# Mutating a minibinder against a Clostridium DUF3168 protein

The target is a DUF3168 domain-containing protein from an unclassified Clostridium, and the sequence used may be one domain of it. The site spans a helix, neighbouring strands and nearby loops.

Target sequence: MITVKNPVLDVFEKWLSNMQSIKGITCSMQKSAIPNKYPYSTIYMMGAPGNKWDLDGNESAIIPAFQVDSYAKGQKALSKAYEIDNISHQAMTEMGFRRTYGPEQIEGSDKTVVRVVSRYNRLYCGESF

Starting binder, 72 residues: WDFDEDDSDETFVRKMREALRELQAMIAAGAASPSERRLARLLALLLRMIEGNSDPNYEYMRQDLRLIMRQQ

The predicted pose of the binder on its target:
């Protein structure tokens, strides 16, 4: 049995509070959303496998993993997307997460849009952020 | 929290503003749990960003809010 609370809403709240500083941004937890307005950013949990358990077989720690996507469009899209990603990085590191992937530009079919992807995880024992 | 899955976006948002006012009153009275304080902060953030916008990205934010409140 997993005894550590799911951190998704705590992470989303803290991340969103940092992201709101970006003018005109929309944000979501929707993994499969297709942005229609830029700038746009998403955060979603990829998984939280158990890492440690007590003598009764209950998990006492998990490793939640999050992906953050940052999108910008137009002439300065590359620098803007990396700026957005950096704000996410600040929020994630304040919560004790480590970047495990990226930041990396992922090319799509619309060359006027830049997508930057970063992934984070940490050992998590139920603490607040 | 009081809302129907069939509520229009406008009705849902109105009900969520009412929920936020109730949470804020509970906080002011010292009666809010930690999870209720977190919900109040999250609700305030999402409602401010949504603010009646109809852009499809804001629909994703309304969907997030519905999901969150369904779990409360």
């Amino acid at each position: 049995m997993i005894t550590v609370k799911n951190p998704v809403l705590d992470v989303f709240e803290k991340w969103l509070s940092n992201m709101q500083s970006i003018k005109g941004i929309t944000c979501s937890m929707q993994k499969s959303a297709i942005p229609n307005k830029y700038p746009y950013s998403t955060i979603y949990m990829m998984g939280a496998p158990g890492n440690k358990w007590d003598l009764d077989g209950n998990e006492s720690a998990i490793i939640p993993a999050f992906q953050v996507d940052s999108y910008a469009k137009g002439q300065k899209a590359l620098s803007k997307a990396y700026e957005i990603d950096n704000i996410s990085h600040q929020a994630m590191t304040e919560m004790g997460f480590r970047r495990t992937y990226g930041p990396e530009q992922i090319e799509g079919s619309d060359k006027t849009v830049v997508r930057v992807v970063s992934r984070y995880n940490r050992l998590y024992c139920g603490e607040s952020f | 929290w009081d809302f129907d899955e069939d509520d229009s976006d406008e009705t849902f948002v109105r009900k969520m503003r009412e929920a936020l006012r109730e949470l804020q009153a509970m906080i002011a009275a010292g009666a809010a749990s930690p999870s209720e304080r977190r919900l109040a902060r999250l609700l305030a953030l999402l409602l401010r960003m949504i603010e009646g916008n109809s852009d499809p990205n804001y629909e994703y934010m309304r969907q997030d809010l519905r999901l969150i409140m369904r779990q409360q």

The binder's second helix lies along the target's helix, from Leu9 to Gln20. The binder's following loop and third helix meet the target's Thr26 to Lys37 stretch and return to its Leu9 and Phe12. All structures and binding outcomes here are computed, not measured. Each mutant is compared with the baseline, the best design up to that point.

1. What does proline in place of Arg38 do? This arginine, in the binder's second helix, rests against target Leu9 and forms a salt bridge with Asp10. By the model, the mutant is far less likely to bind, and it has no reliable placement on the target. Proline cannot make the salt bridge and may also distort the helix.

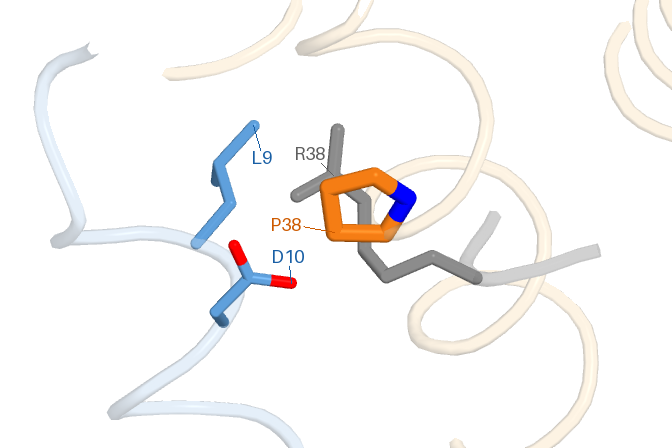
Proline in place of Arg38 near target Leu9 and Asp10, with the old side chain gray, the new one orange and target residues blue. Throughout, dashed lines are the polar contacts of just the one model drawn; only those that persist from model to model count as bonds in the text.

2. How does the binder fare with serine in place of Ile68? From the third helix, the isoleucine contacts target Leu9, Phe12 and Met29. Predicted binding becomes far less likely, with no dependable pose. Small, polar serine probably leaves this hydrophobic patch poorly covered.

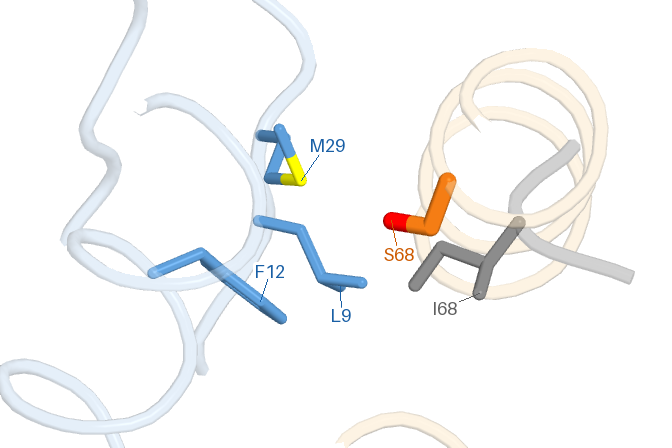
Serine in place of Ile68, with target Leu9, Phe12 and Met29.

3. What follows from tyrosine in place of Leu42, a second-helix residue lying against target Phe12 and Glu13? The model finds this mutant far less likely to bind and cannot position it with confidence. A rigid ring with a hydroxyl may be too large for the space between the helices.

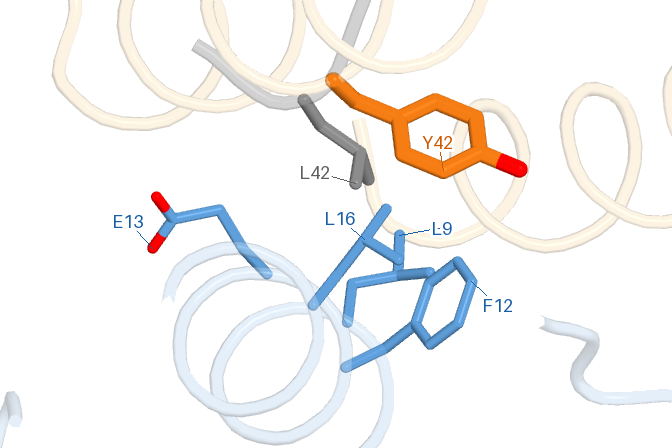
Tyrosine in place of Leu42, overlaid on the earlier design's pose, with target Leu9, Phe12, Glu13 and Leu16.

4. What happens with arginine in place of Gln71, which grazes target Leu9 from the end of the third helix? Binding is far less likely in the prediction, and no trustworthy complex emerges. A positive charge may suit this hydrophobic edge poorly, though so faint a contact does not explain so large a drop.

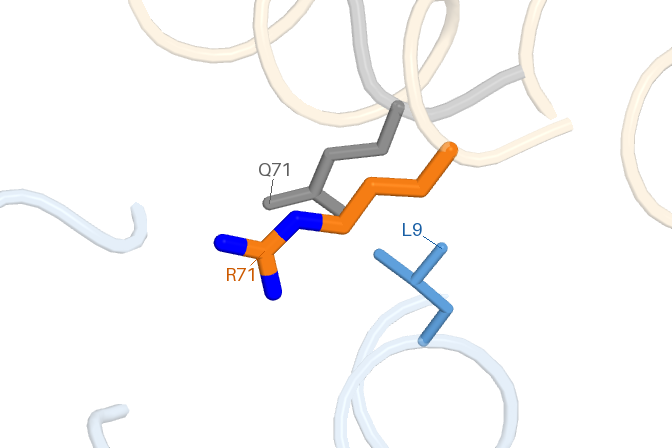
Arginine in place of Gln71, overlaid on the earlier design's pose, with target Leu9.

5. What is the effect of phenylalanine in place of Asp55, a binder loop residue resting against target Lys37? The mutant is far less likely to bind, by the model, and its position is uncertain. The mutation removes a negative charge beside the lysine and puts a bulky hydrophobic ring in the loop, and either could be responsible.

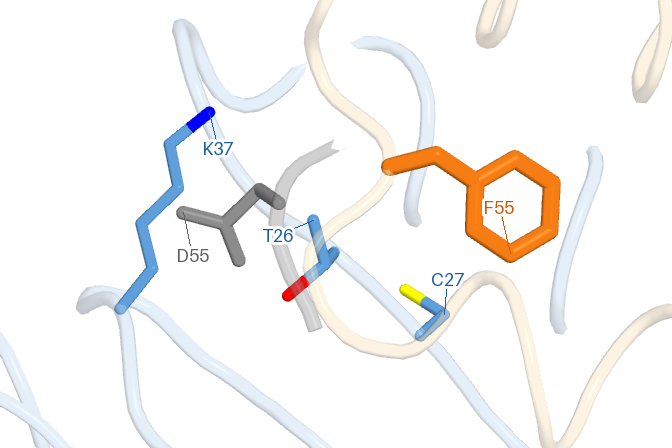
Phenylalanine in place of Asp55, overlaid on the earlier design's pose, with target Thr26, Cys27 and Lys37.

6. How does phenylalanine in place of Ile68 turn out, where the isoleucine meets target Leu9, Phe12 and Met29? The model rates binding far less likely and offers no convincing pose. With both a smaller and a larger residue faring badly, the patch seems to need a particular shape as well as hydrophobicity.

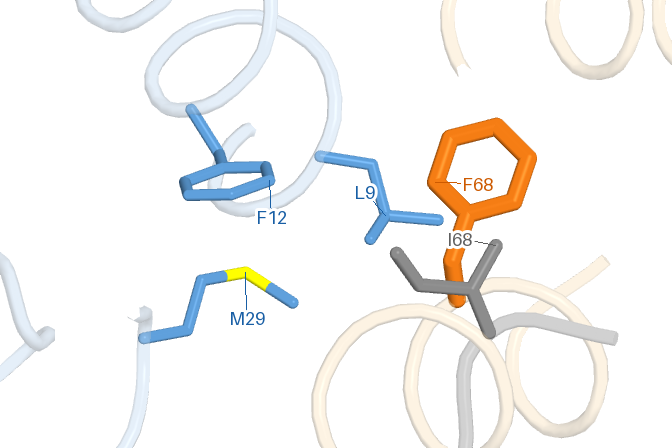
Phenylalanine in place of Ile68, with target Leu9, Phe12 and Met29.

7. What comes of serine in place of Asn53, a binder loop residue with no consistent target contact? This mutant is far more likely to bind, by the model, and becomes the baseline. Ser53 only brushes target Thr26, but the second helix shifts its contacts. Binder Leu45 gains target Glu13 and a backbone hydrogen bond to Gln20, binder Met49 trades Leu16 for Thr26, and binder Leu46 leaves Phe12 and Leu16. Serine may let the loop settle differently, as its own contact hardly explains the gain.

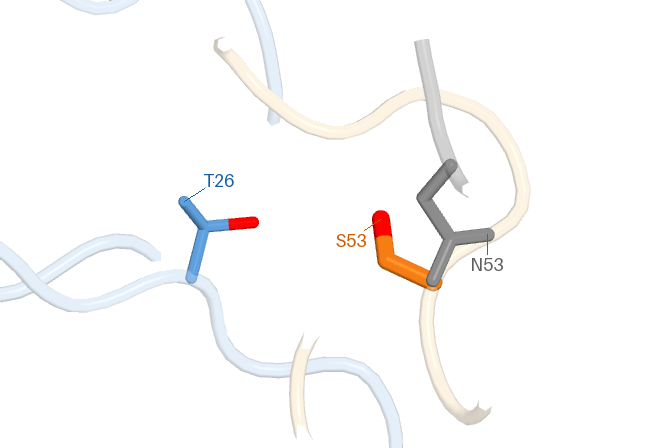
Serine in place of Asn53, with the earlier binder overlaid on the mutant's pose, beside target Thr26.

8. What does valine in place of Leu45 change? The second-helix leucine lies against target Glu13, Leu16 and Ser17, and its backbone hydrogen-bonds to Gln20. Modelled binding is far less likely. Valine touches Leu16 and Gln20 but loses Glu13, Ser17 and the hydrogen bond, while binder Met49 slips off target Thr26. The shorter side chain probably covers the target helix less well.

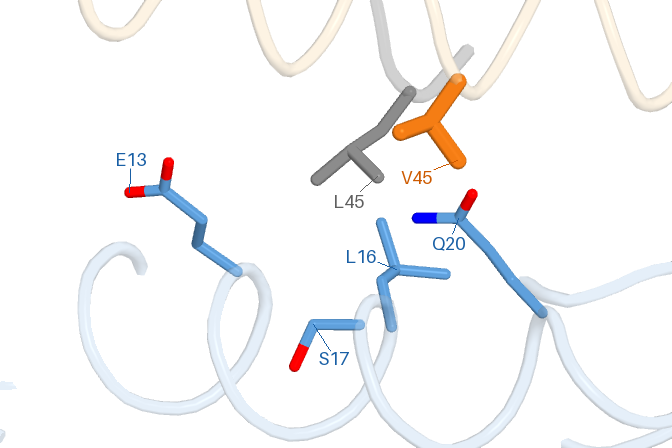
Valine in place of Leu45, with target Glu13, Leu16, Ser17 and Gln20.

9. How does asparagine in place of Asp64 perform? This third-helix aspartate sits against target Ser28 and Met29, hydrogen-bonding to Ser28, Gln30 and the Met29 backbone. The model makes the mutant more likely to bind, so it is the new baseline and keeps Ser53. Asn64 hydrogen-bonds to the backbone of target Cys27 and Met29. Binder Met49 moves to target Leu16 and Gln20, and binder Asp55 gains a backbone hydrogen bond to Lys37. A neutral amide both donates and accepts hydrogen bonds, which probably suits the exposed strand edge.

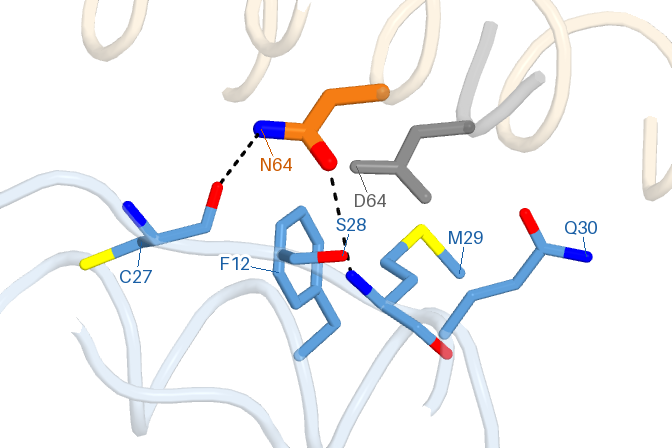
Asparagine in place of Asp64, with target Phe12, Cys27, Ser28, Met29 and Gln30.

10. What results from tyrosine in place of Arg41, the second-helix residue that lies against target Glu13 and forms a salt bridge with it? The mutant is predicted to be far less likely to bind, and no firm pose is found. Losing the positive partner for the glutamate is a plausible cause.

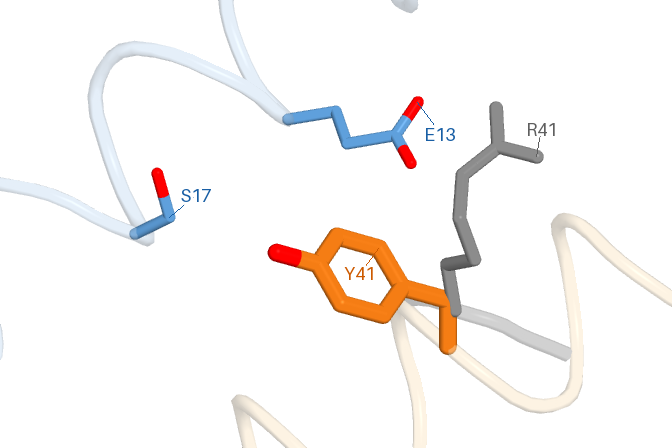
Tyrosine in place of Arg41, with target Glu13 and Ser17.

11. And what of methionine in place of Arg41, at the same salt bridge with target Glu13? By the model, binding is again far less likely. Methionine still touches Glu13 but cannot pair with its charge, and hydrogen bonds from binder Arg48 to target Gln20 and binder Asn57 to target Thr26 disappear. Both mutants at this position suggest that the charge matters.

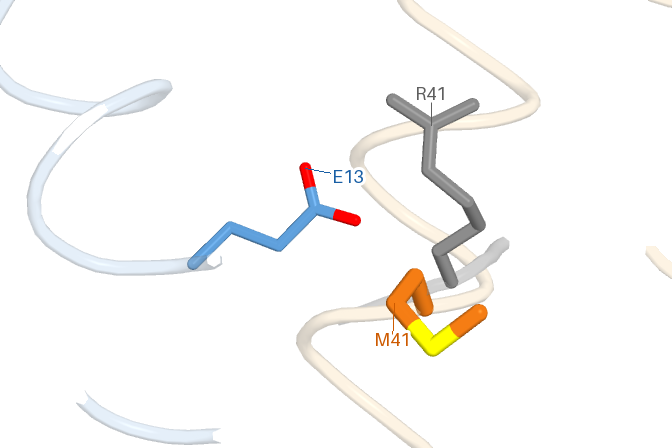
Methionine in place of Arg41, with target Glu13.

12. What does glutamine in place of Asn57 bring? This binder loop residue hydrogen-bonds to target Thr26 and Asn36 and nestles against Thr26 and Lys37. The mutant is less likely to bind, the model indicates. Glutamine still touches Thr26 and Lys37 but loses the hydrogen bonds, and binder Glu59 and Tyr60 lose target Asn36. The extra carbon probably carries the amide out of position.

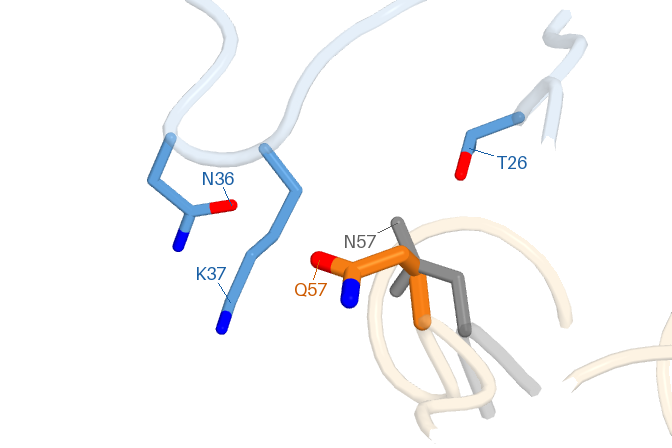
Glutamine in place of Asn57, with target Thr26, Asn36 and Lys37.

13. How does the design respond to tyrosine in place of Gln72, the binder's last residue, which rests on target Leu9? Binding comes out less likely in the model. Tyrosine also rests on Leu9 and gains no new partner, so the contacts do not explain the decline.

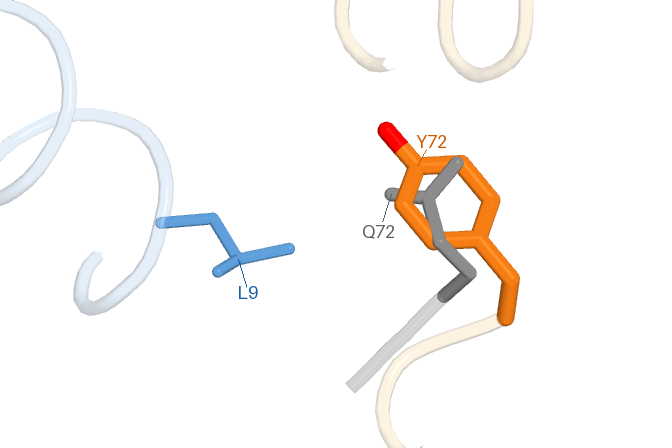
Tyrosine in place of Gln72, with target Leu9.

14. What happens with valine in place of Asn64, whose amide hydrogen-bonds to the backbone of target Cys27 and Met29? The model judges this mutant far less likely to bind and cannot seat it reliably. Unlike aspartate or asparagine, valine has no side-chain hydrogen bonds to offer, so it probably leaves the target backbone unsatisfied.

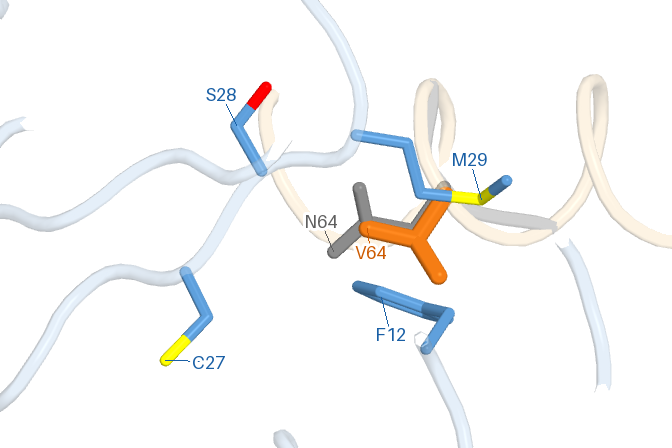
Valine in place of Asn64, overlaid on the earlier design's pose, with target Phe12, Cys27, Ser28 and Met29.

15. What is the result of asparagine in place of Asp55, which now has a salt bridge and a backbone hydrogen bond with target Lys37? The mutant is less likely to bind, by the model. Asparagine touches and hydrogen-bonds to Lys37, but the salt bridge is gone, as are hydrogen bonds from binder Asn57 and Glu59 to target Thr26 and Asn36. Together with the phenylalanine mutant, this suggests that a negative charge helps here.

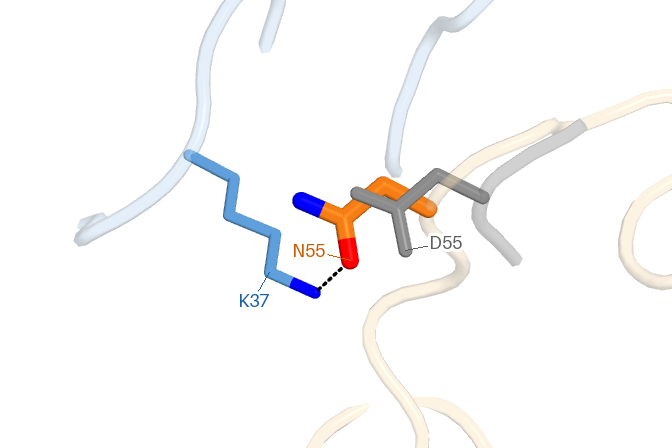
Asparagine in place of Asp55, with target Lys37.

16. How does leucine in place of Ile68 do, with the isoleucine now lying against target Leu9 and Phe12? Predicted binding is far less likely. Leucine loses Phe12 and only skims Leu9 and Met29. Since the two residues are isomers, isoleucine's branching pattern probably provides a fit that leucine, serine and phenylalanine all lack.

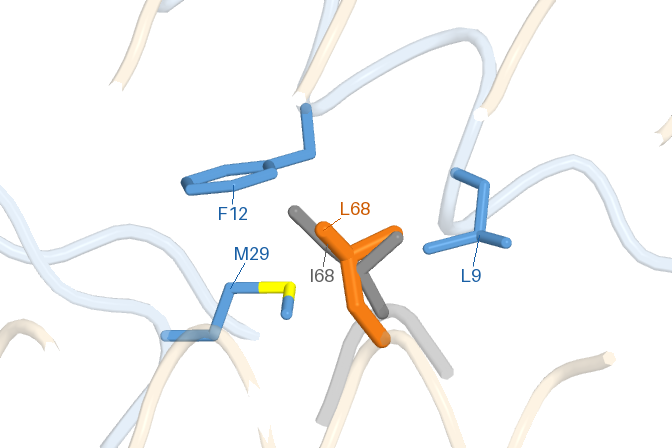
Leucine in place of Ile68, with target Leu9, Phe12 and Met29.

17. What does tyrosine in place of Gln71 do, where the glutamine now sits against target Leu9? By the model, the mutant is about as likely to bind as the baseline, which stays unchanged. The ring reaches target Val8, Leu9 and Met29, and binder Tyr60 gains target Ala33. This edge apparently has room for a large neutral residue, but the added contacts bring no clear advantage.

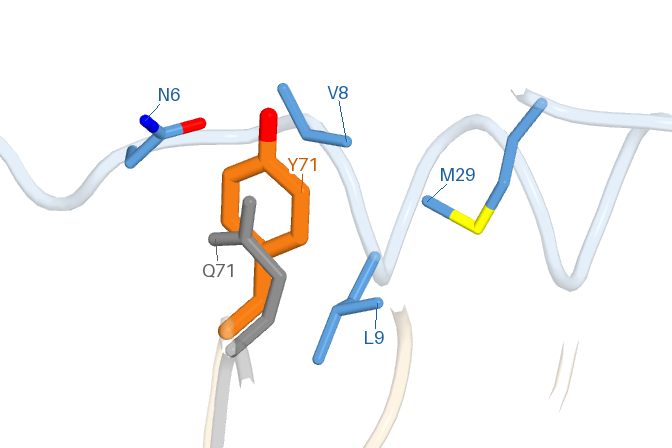
Tyrosine in place of Gln71, with target Asn6, Val8, Leu9 and Met29.

18. What follows from glutamine in place of Leu45, which now contacts target Leu16 and Ser17? The model finds binding far less likely. Gln45 keeps Leu16, hydrogen-bonds to the Glu13 backbone and uses its own backbone to bond to Gln20. It loses Ser17, however, and binder Arg48, Asn57 and Glu59 lose hydrogen bonds to the target. Taken with the valine mutant, this suggests a need for both leucine's reach and its hydrophobicity.

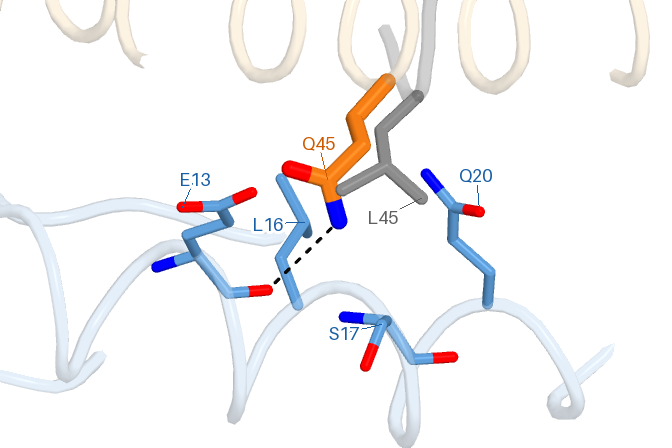
Glutamine in place of Leu45, with target Glu13, Leu16, Ser17 and Gln20.

The best design overall is mutant 9, with serine in place of Asn53 and asparagine in place of Asp64. By the model, it is far more likely to bind than the starting binder, and its interface is predicted with confidence.

Final sequence: WDFDEDDSDETFVRKMREALRELQAMIAAGAASPSERRLARLLALLLRMIEGSSDPNYEYMRQNLRLIMRQQ

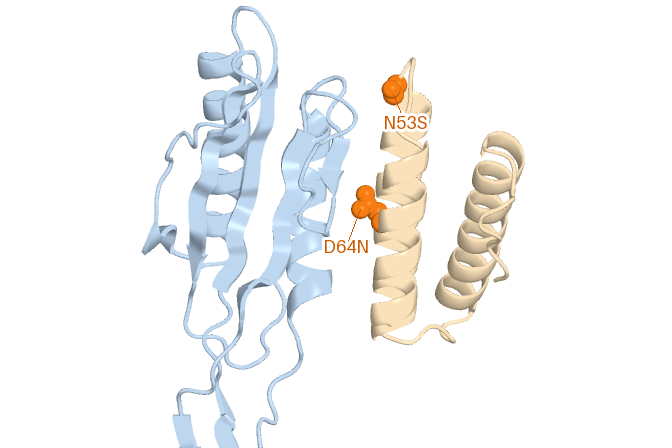
The whole final complex, with the target pale blue, the binder pale orange and the side chains that differ from the start as orange spheres.

Against this target, the predictions favor closely fitted aliphatic side chains: binder Leu42 on target Phe12, Leu45 on Leu16, and Ile68 on Leu9 and Phe12. They also favor complementary charges, with binder Arg38 and Arg41 facing target Asp10 and Glu13, and binder Asp55 facing target Lys37. Along the target's strand and loops, short amides do best, with binder Asn57 bonding to Thr26 and Asn36, and binder Asn64 to the backbone of Cys27 and Met29. Serine is preferred to asparagine at binder position 53, though it hardly touches the target.

The predictions argue against removing those charges, putting proline at binder position 38, reshaping the aliphatic residues, lengthening Asn57 or making position 64 hydrophobic. At the binder's tail, position 71 tolerates tyrosine but fares badly with arginine, and position 72 does better with glutamine than with tyrosine.